# Editing an antibody Fv against a Nitrosomonadales DUF4325 domain-containing protein

Target sequence: MFTYQIKIADSDLASRQAAALLCAQIERRVLAGEKVAIDLSAVFSISESYADELFGVLALRYGLEWLTDHVALHNLKPFVFRAIADAIRQRLSSRSPSTPDIALLAARKALKQRQSRNI

Starting Fv: VH: EVQLVESGGGLVQPGGSLRLSCAASGFTNGFYSMHWVRQAPGKGLEWVASIIEVLGLASYADSVKGRFTISADTSKNTAYLQMNSLRAEDTAVYYCARMPMRGLFTPSDGEYIDYWGQGTLVTVSS VL: DIQMTQSPSSLSASVGDRVTITCRASQSIKNYLAWYQQKPGKAPKLLIYSASKLASGVPSRFSGSRSGTDFTLTISSLQPEDFATYYCQQRGRSLGRLTFGQGTKVEIK

Structure prediction before any mutation:
Amino acid sequence: MFTYQIKIADSDLASRQAAALLCAQIERRVLAGEKVAIDLSAVFSISESYADELFGVLALRYGLEWLTDHVALHNLKPFVFRAIADAIRQRLSSRSPSTPDIALLAARKALKQRQSRNI
Amino acid sequence: EVQLVESGGGLVQPGGSLRLSCAASGFTNGFYSMHWVRQAPGKGLEWVASIIEVLGLASYADSVKGRFTISADTSKNTAYLQMNSLRAEDTAVYYCARMPMRGLFTPSDGEYIDYWGQGTLVTVSS
Amino acid sequence: DIQMTQSPSSLSASVGDRVTITCRASQSIKNYLAWYQQKPGKAPKLLIYSASKLASGVPSRFSGSRSGTDFTLTISSLQPEDFATYYCQQRGRSLGRLTFGQGTKVEIK
């Protein structure tokens, strides 16, 4: 099993487009059987929109268990930590099991089960 | 100064329930995970459960999964351990512990238990 | 599923002795290891973090080192207050999981 390393060089993360590109890169790496480790030591600030577009979206699509199995975040400064955690928590709240479409839940489970054997 | 104070231990029959509390005071700015670690008489330290409140995430040792529930109330700075279906092998001193968080979803440098409570004794005996 | 193998399980020593305790990780954990001291009837207390860094208020006779997956706690000159049980600990790969060594009891000879 291989862990793909990403070091974020920018000190301020605000571009939704950059967040979406990185989100897609993480998805492709995990589908290819890798885990992803992200070093945020250089990051001093992150916008709510960036945190949501990257970490919120991953949490919504795949859930917290998927994140813990495939993604590692390192060297978080307190403000960055808070923004990322808030984005994840907000999207996990929207996954509440009230009256969800059963077919959609089954599709999400199937996608999760088709992730690499390196999980 | 940081203090963690456990309460709620006592004598209970097998199959019974107890709720432990860990009251925290003196916390400064930062993010922490809270942990329960137990020690049976004459034995070593055993991790039981953890909570990362900011994510609503709890983790459990296999030996307690399905029987114990960790939770937290930030308004009271208190973590809880609800222990159901207690067994004789659950007899131990239960410590509350905190760990500063430096990253997510993986071990990071500087993550260690920096404060422990004094422990509360749970005895499960007929 | 990282295993921590701590040795010895106990040792006897005299005041002034140099004492060495070892923990071996089953796979690489970099320097993500801590050492705790526990006296009878007391909660554990942090001694060493990040494999080699002294916690606040810990005497300089305590030191930690790493060689690959082998970690060592050393007490350079044992004092009467150092008779205790020592544990190594690392954070497991699963979120929130902690792994302790089985402990080393240091007894007076």

The site combines a largely hydrophobic helical surface, including target L64, F81, A85 and I88, with a strand running from V71 to H74 and the loop residues N75 and L76. Target R82 and R89 add positive charge. In the starting Fv, heavy-chain CDR-H1 and CDR-H2 rest against the helices, while CDR-H3 reaches both helices and strand.

These structures and binding outcomes are all predictions, with no affinity measurements behind them. Numbering is sequential along each chain rather than following an antibody scheme. Each design is built from and compared with the baseline, the best design so far.

## Heavy-chain G to F at position 103 and T to A at position 106

This design is a poorer predicted binder. In the baseline, heavy-chain G103 grazes target L73, L76 and F81, and heavy-chain T106 rests against target A72 and H74. The variant cannot be placed reliably. A ring may not fit where glycine sits, and alanine may give up strand contact.

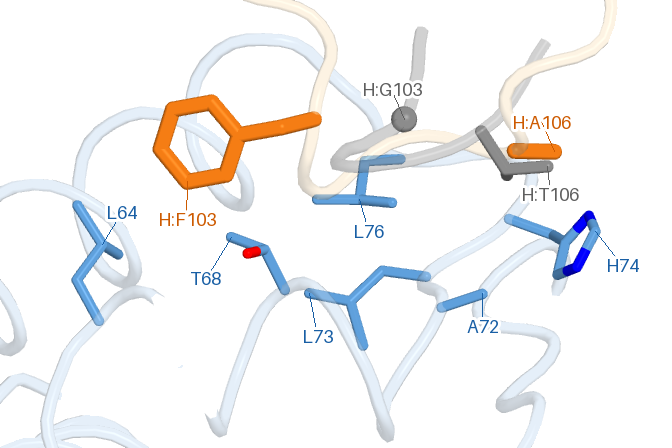
Heavy-chain G to F at position 103 and T to A at position 106 near target A72, L73, H74 and L76, with old side chains gray, new ones orange and target residues blue. Throughout, dashed lines are the polar contacts of just the one model drawn; the text goes by what most predictions agree on, which may be fewer bonds.

## Heavy-chain M to F at position 101, T to G at position 106 and S to G at position 108

The result is a large predicted loss. Heavy-chain M101 normally touches target F81, while heavy-chain T106 and, lightly, S108 meet the strand. No dependable complex emerges, but the added glycines could remove contact and make CDR-H3 too flexible.

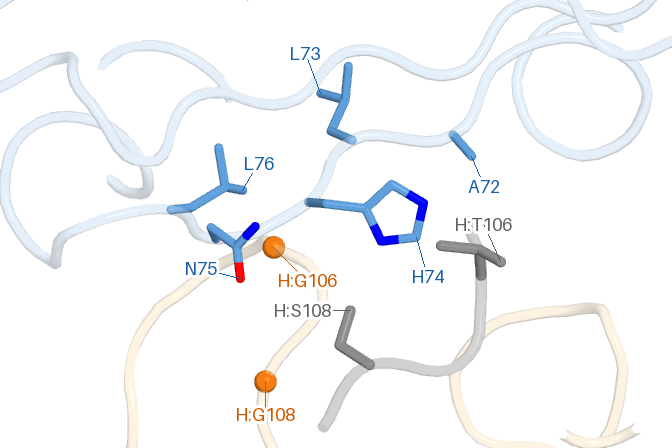
Heavy-chain T to G at position 106 and S to G at position 108, overlaid on the baseline pose beside target A72 to L76.

## Heavy-chain G to L at position 103 and F to W at position 105

By the model, this design is less likely to bind. Heavy-chain F105 nestles among target L64, L67, T68, V71, L73 and I88, a mostly nonpolar pocket suited to a phenyl ring. The new arrangement is uncertain; both edits add bulk, so crowding is plausible.

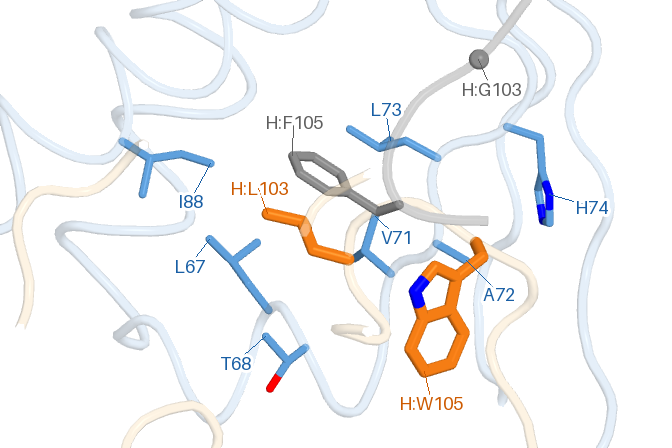
Heavy-chain G to L at position 103 and F to W at position 105, with target L67, T68, V71, L73 and I88.

## Heavy-chain R to H at position 102 and F to Y at position 105

These edits are predicted to be severely damaging. Heavy-chain R102 hydrogen-bonds to target L76, backbone to backbone, which histidine could in principle also do. Tyrosine may force a hydroxyl into the nonpolar pocket, though there is no trustworthy pose to check this against.

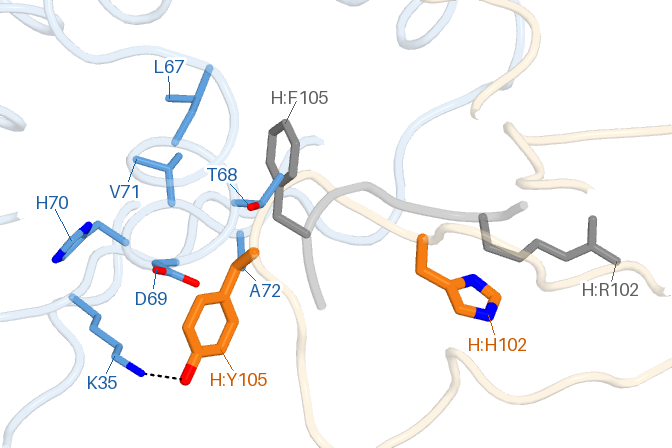
Heavy-chain R to H at position 102 and F to Y at position 105, with target K35 and L67 to A72.

## Heavy-chain I to L at position 52 and R to L at position 102

This pair brings a large predicted gain and becomes the baseline. Heavy-chain L102 keeps the backbone bond to target L76 and adds another to N75. Heavy-chain L52 brushes target F81, where isoleucine has no steady contact. Elsewhere, heavy-chain E53 gains a salt bridge to target R89, while heavy-chain F105 loses target L73 and light-chain L95 loses target T68.

The leucines add little direct packing, so they may help by settling the loops. Neither can be credited alone.

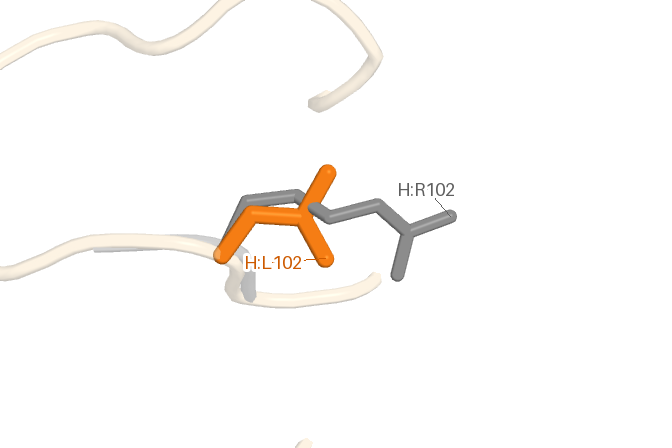
Heavy-chain R to L at position 102, with no target residue near enough to draw.

## Heavy-chain L to H at position 104 and F to M at position 105

Binding becomes far less likely, by the model. Heavy-chain L104 pairs its backbone with target L73 and sets its side chain against L73, L76 and F81. The variant's placement is unresolved, but histidine is probably a poor match for that oily patch, and methionine lacks the rigid, flat face of heavy-chain F105.

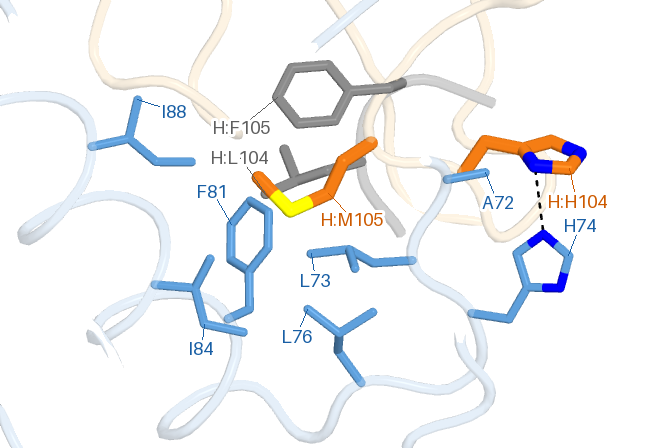
Heavy-chain L to H at position 104 and F to M at position 105, with target L73, L76, F81 and I88.

## Heavy-chain F to L at position 31, E to D at position 53 and T to N at position 106

A much poorer predicted binder results. In the baseline, heavy-chain F31 lies against target P78, F81 and R82. Leucine may cover that surface less well, the shorter aspartate may miss target R89, and asparagine may fit the strand differently from threonine. Without a credible new pose, these remain guesses.

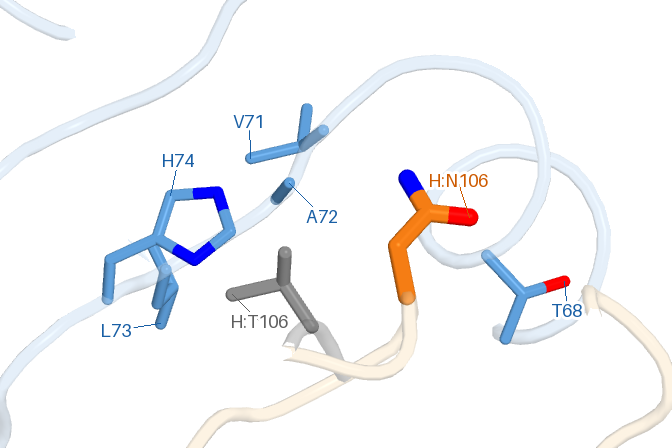
Heavy-chain T to N at position 106, with target T68 and V71 to H74.

## Heavy-chain L to Y at position 55 and L to I at position 102

The predicted loss is large. The Fv shifts, and heavy-chain Y55 touches target L64 and I88 instead of A85 and I88. Heavy-chain I102 loses the backbone bonds to target N75 and L76, while heavy-chain F31, M101 and L104 part from target P78, F81 and L76, respectively. Tyrosine's bulk or isoleucine's branching close to the backbone could cause the displacement.

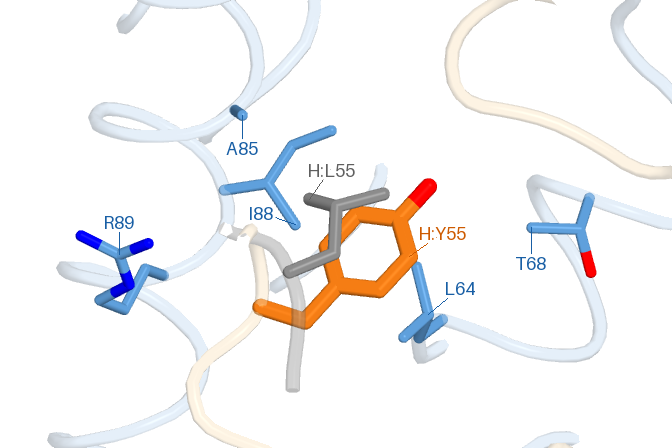
Heavy-chain L to Y at position 55, with target L64, A85 and I88.

## Heavy-chain F to Y at position 31 and V to Y at position 54

Together, the tyrosines are predicted to be highly damaging. Heavy-chain Y31 retains the old packing and adds hydrogen bonds to target R82 and the P78 backbone. Heavy-chain Y54 keeps target F81 and the backbone bond to R89 but loses A85. The Fv moves, and the heavy-chain E53 salt bridge breaks. A large ring may be unable to sit as close to the helix as valine does.

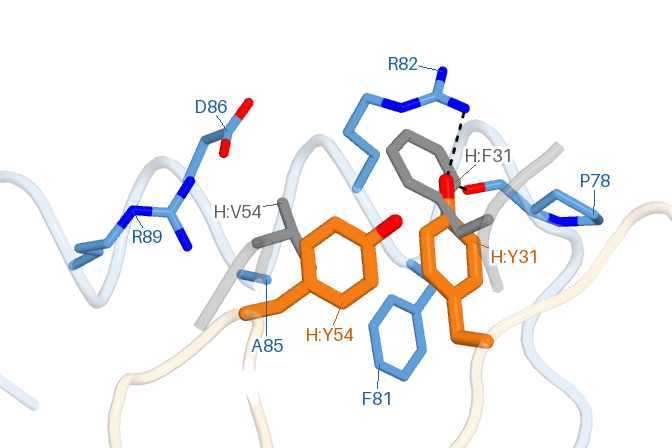
Heavy-chain F to Y at position 31 and V to Y at position 54, with target P78, F81, R82, A85 and R89.

## Heavy-chain N to F at position 29, L to I at position 57 and M to F at position 101

The model makes this design much less likely to bind. In a shifted complex, heavy-chain F101 meets target T68 instead of F81, and heavy-chain I57 only skims target L64. Heavy-chain position 29 has no steady contact before or after. Heavy-chain L102 loses its backbone bonds and heavy-chain F31 loses target R82, suggesting that a rigid ring in place of methionine may misalign the loops.

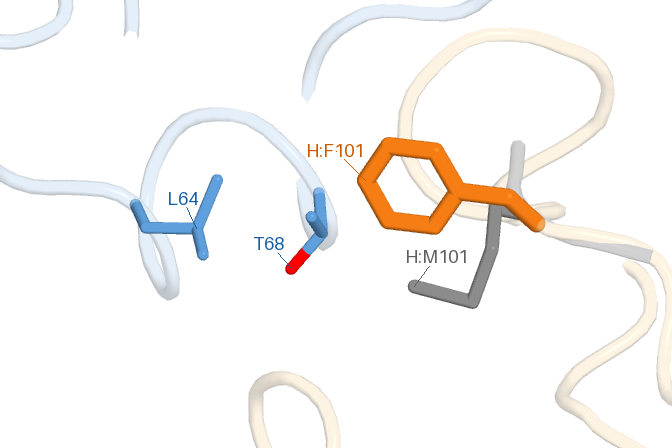
Heavy-chain M to F at position 101 near target L64 and T68, with the old binder overlaid on the new pose.

## Heavy-chain F to Y at position 31, V to I at position 54 and T to S at position 106

This combination is predicted to be advantageous, and all three edits enter the baseline. Heavy-chain Y31 preserves the ring contacts and hydrogen-bonds to target R82. Heavy-chain I54 trades target F81 for R82, keeping A85 and the backbone bond to R89. Since Y31 also occurs in the double-tyrosine design, Y54 looks the likelier problem there.

Heavy-chain S106 retains target A72 but releases H74, which now hydrogen-bonds to heavy-chain S108. Heavy-chain L52 and F105 settle against target F81 and L73, respectively, although the heavy-chain E53 salt bridge disappears.

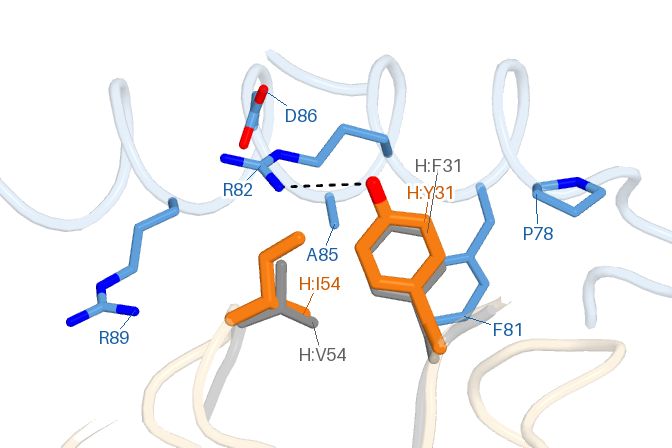
Heavy-chain F to Y at position 31 and V to I at position 54, with target P78, F81, R82, A85 and R89.

## Heavy-chain I to W at position 54 and L to W at position 104

A steep predicted loss follows. Heavy-chain I54 fits against target R82 and A85, and heavy-chain L104 against target L73, L76 and F81. Both also make backbone hydrogen bonds, which require close approach. Tryptophan may prevent that, though the variant yields no reliable structure.

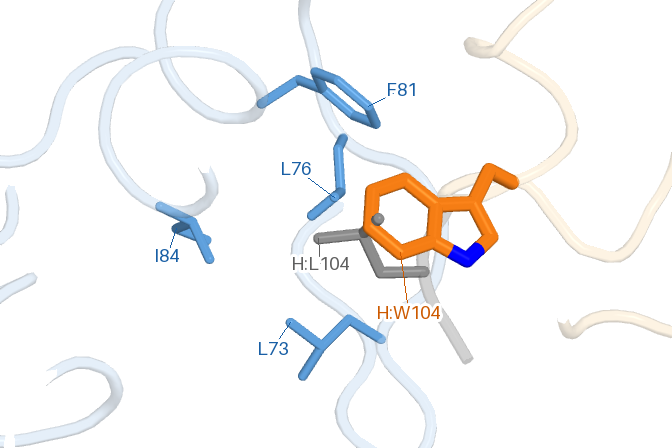
Heavy-chain L to W at position 104, overlaid on the baseline pose beside target L73, L76, F81 and I84.

## Heavy-chain L to I at position 55 and F to V at position 105

This is a far poorer predicted binder. Heavy-chain L55 and F105 both touch target I88 in the baseline, and the new contacts cannot be assigned. Valine probably underfills the pocket, while isoleucine may alter the fit over target A85.

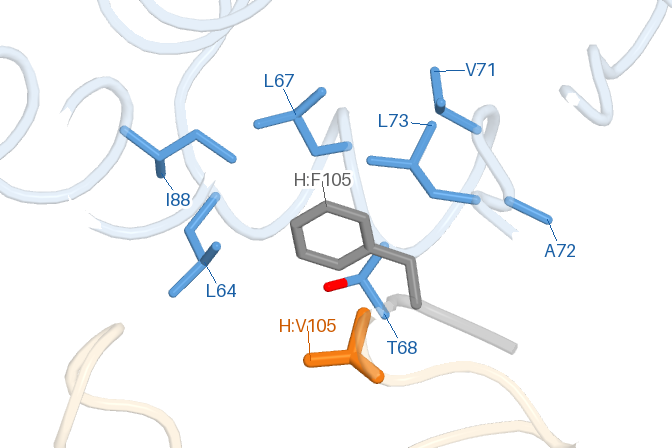
Heavy-chain F to V at position 105, overlaid on the baseline pose among target L64, L67, T68, L73 and I88.

## Heavy-chain S to Q at position 106 and S to N at position 108

The design is more likely to bind, by the model, and becomes the baseline. Heavy-chain Q106 keeps target A72 and hydrogen-bonds to the T68 backbone. Heavy-chain N108 retains the hydrogen bond to target H74, leans against that residue and bonds to the L73 backbone. The longer amides seem to reach partners that serine cannot. The heavy-chain E53 salt bridge also returns, as does contact between heavy-chain F105 and target V71.

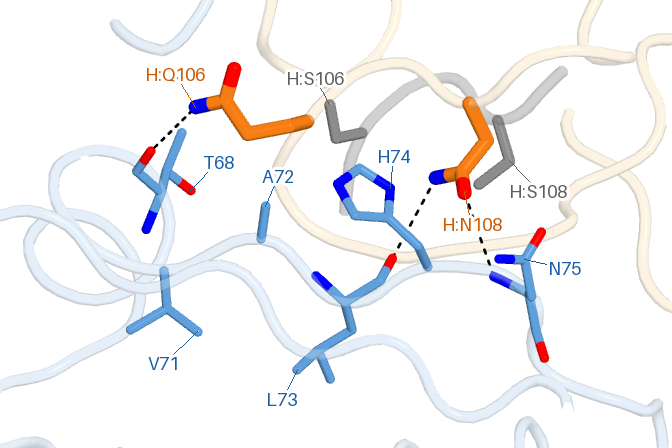
Heavy-chain S to Q at position 106 and S to N at position 108, with target T68, A72, L73 and H74.

## Heavy-chain L to I at position 57 and light-chain S to Q at position 94

These edits are predicted to be tolerated, with no clear change, so the baseline stays. Heavy-chain I57 covers target L64 as leucine does, and light-chain Q94 gives up only a glancing contact with target T68. The heavy-chain E53 salt bridge is lost, suggesting that it is dispensable.

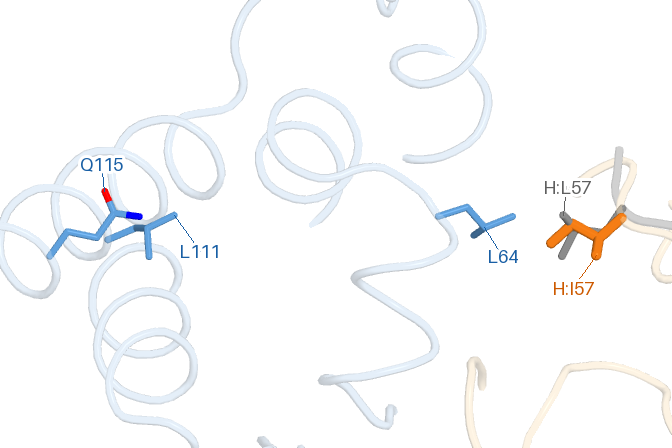
Heavy-chain L to I at position 57, with target L64, L111 and Q115.

## Heavy-chain G to H at position 103 and light-chain R to T at position 97

The pair causes a large predicted loss. Heavy-chain H103 loses glycine's faint contacts, and light-chain position 97 has no steady contact either way. As the Fv shifts, heavy-chain L102 and F105 meet target F81, and F105 pairs with the target L73 backbone. However, heavy-chain L102 loses its backbone bonds and heavy-chain L57 leaves target L64. Glycine may permit a loop shape that larger residues cannot adopt.

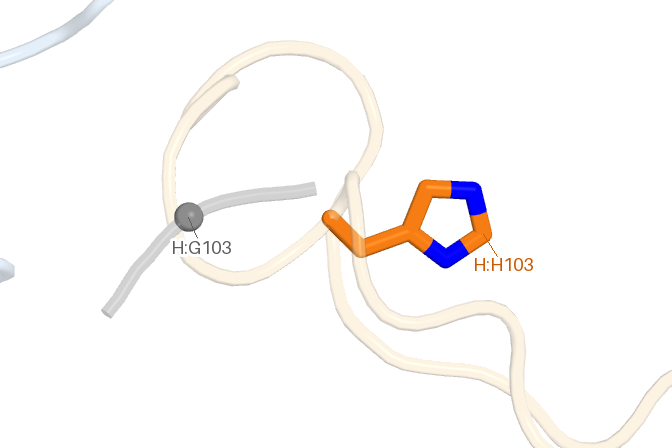
Heavy-chain G to H at position 103, with the old binder overlaid on the new pose and no target residue near enough to draw.

## The resulting Fv and what the target wants

The best design carries heavy-chain Y31, L52, I54, L102, Q106 and N108. It is a far better predicted binder than the start, with a confidently modelled interface.

Final Fv: VH: EVQLVESGGGLVQPGGSLRLSCAASGFTNGYYSMHWVRQAPGKGLEWVASILEILGLASYADSVKGRFTISADTSKNTAYLQMNSLRAEDTAVYYCARMPMLGLFQPNDGEYIDYWGQGTLVTVSS VL: DIQMTQSPSSLSASVGDRVTITCRASQSIKNYLAWYQQKPGKAPKLLIYSASKLASGVPSRFSGSRSGTDFTLTISSLQPEDFATYYCQQRGRSLGRLTFGQGTKVEIK

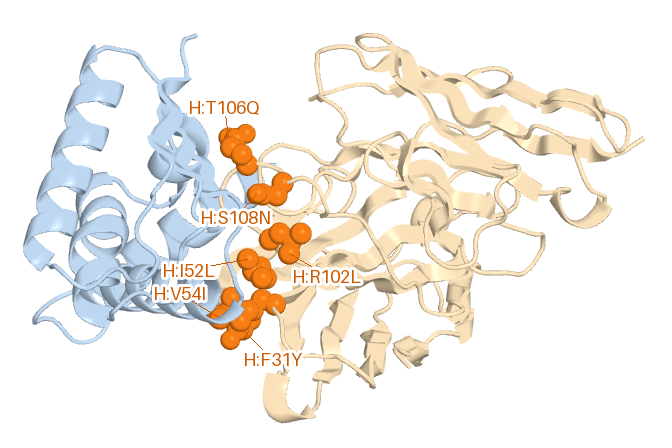
The whole final complex, with the target pale blue, the binder pale orange and side chains that differ from the start as orange spheres.

The predictions favor a closely fitted hydrophobic core supplied by the heavy chain: F105 in the pocket between helices and strand, L104 and M101 against target F81, and L55 over target A85 and I88. On the helices, they also favor an aromatic residue at heavy-chain position 31 and medium aliphatic residues at 52, 54 and 57. Hydrogen bonds complete the fit, from the backbones of heavy-chain L102 and L104 and from the amide-bearing Q106 and N108.

On the heavy chain, the predictions argue against replacing G103, L104 or F105, placing rings at 54, 55 or 101, or trimming 106 to alanine or glycine. Even leucine-to-isoleucine edits accompany predicted losses at 55 and 102. Every design combines edits, so these preferences are inferences, but new contacts appear most useful when they preserve the backbone pairing of CDR-H3 with the target.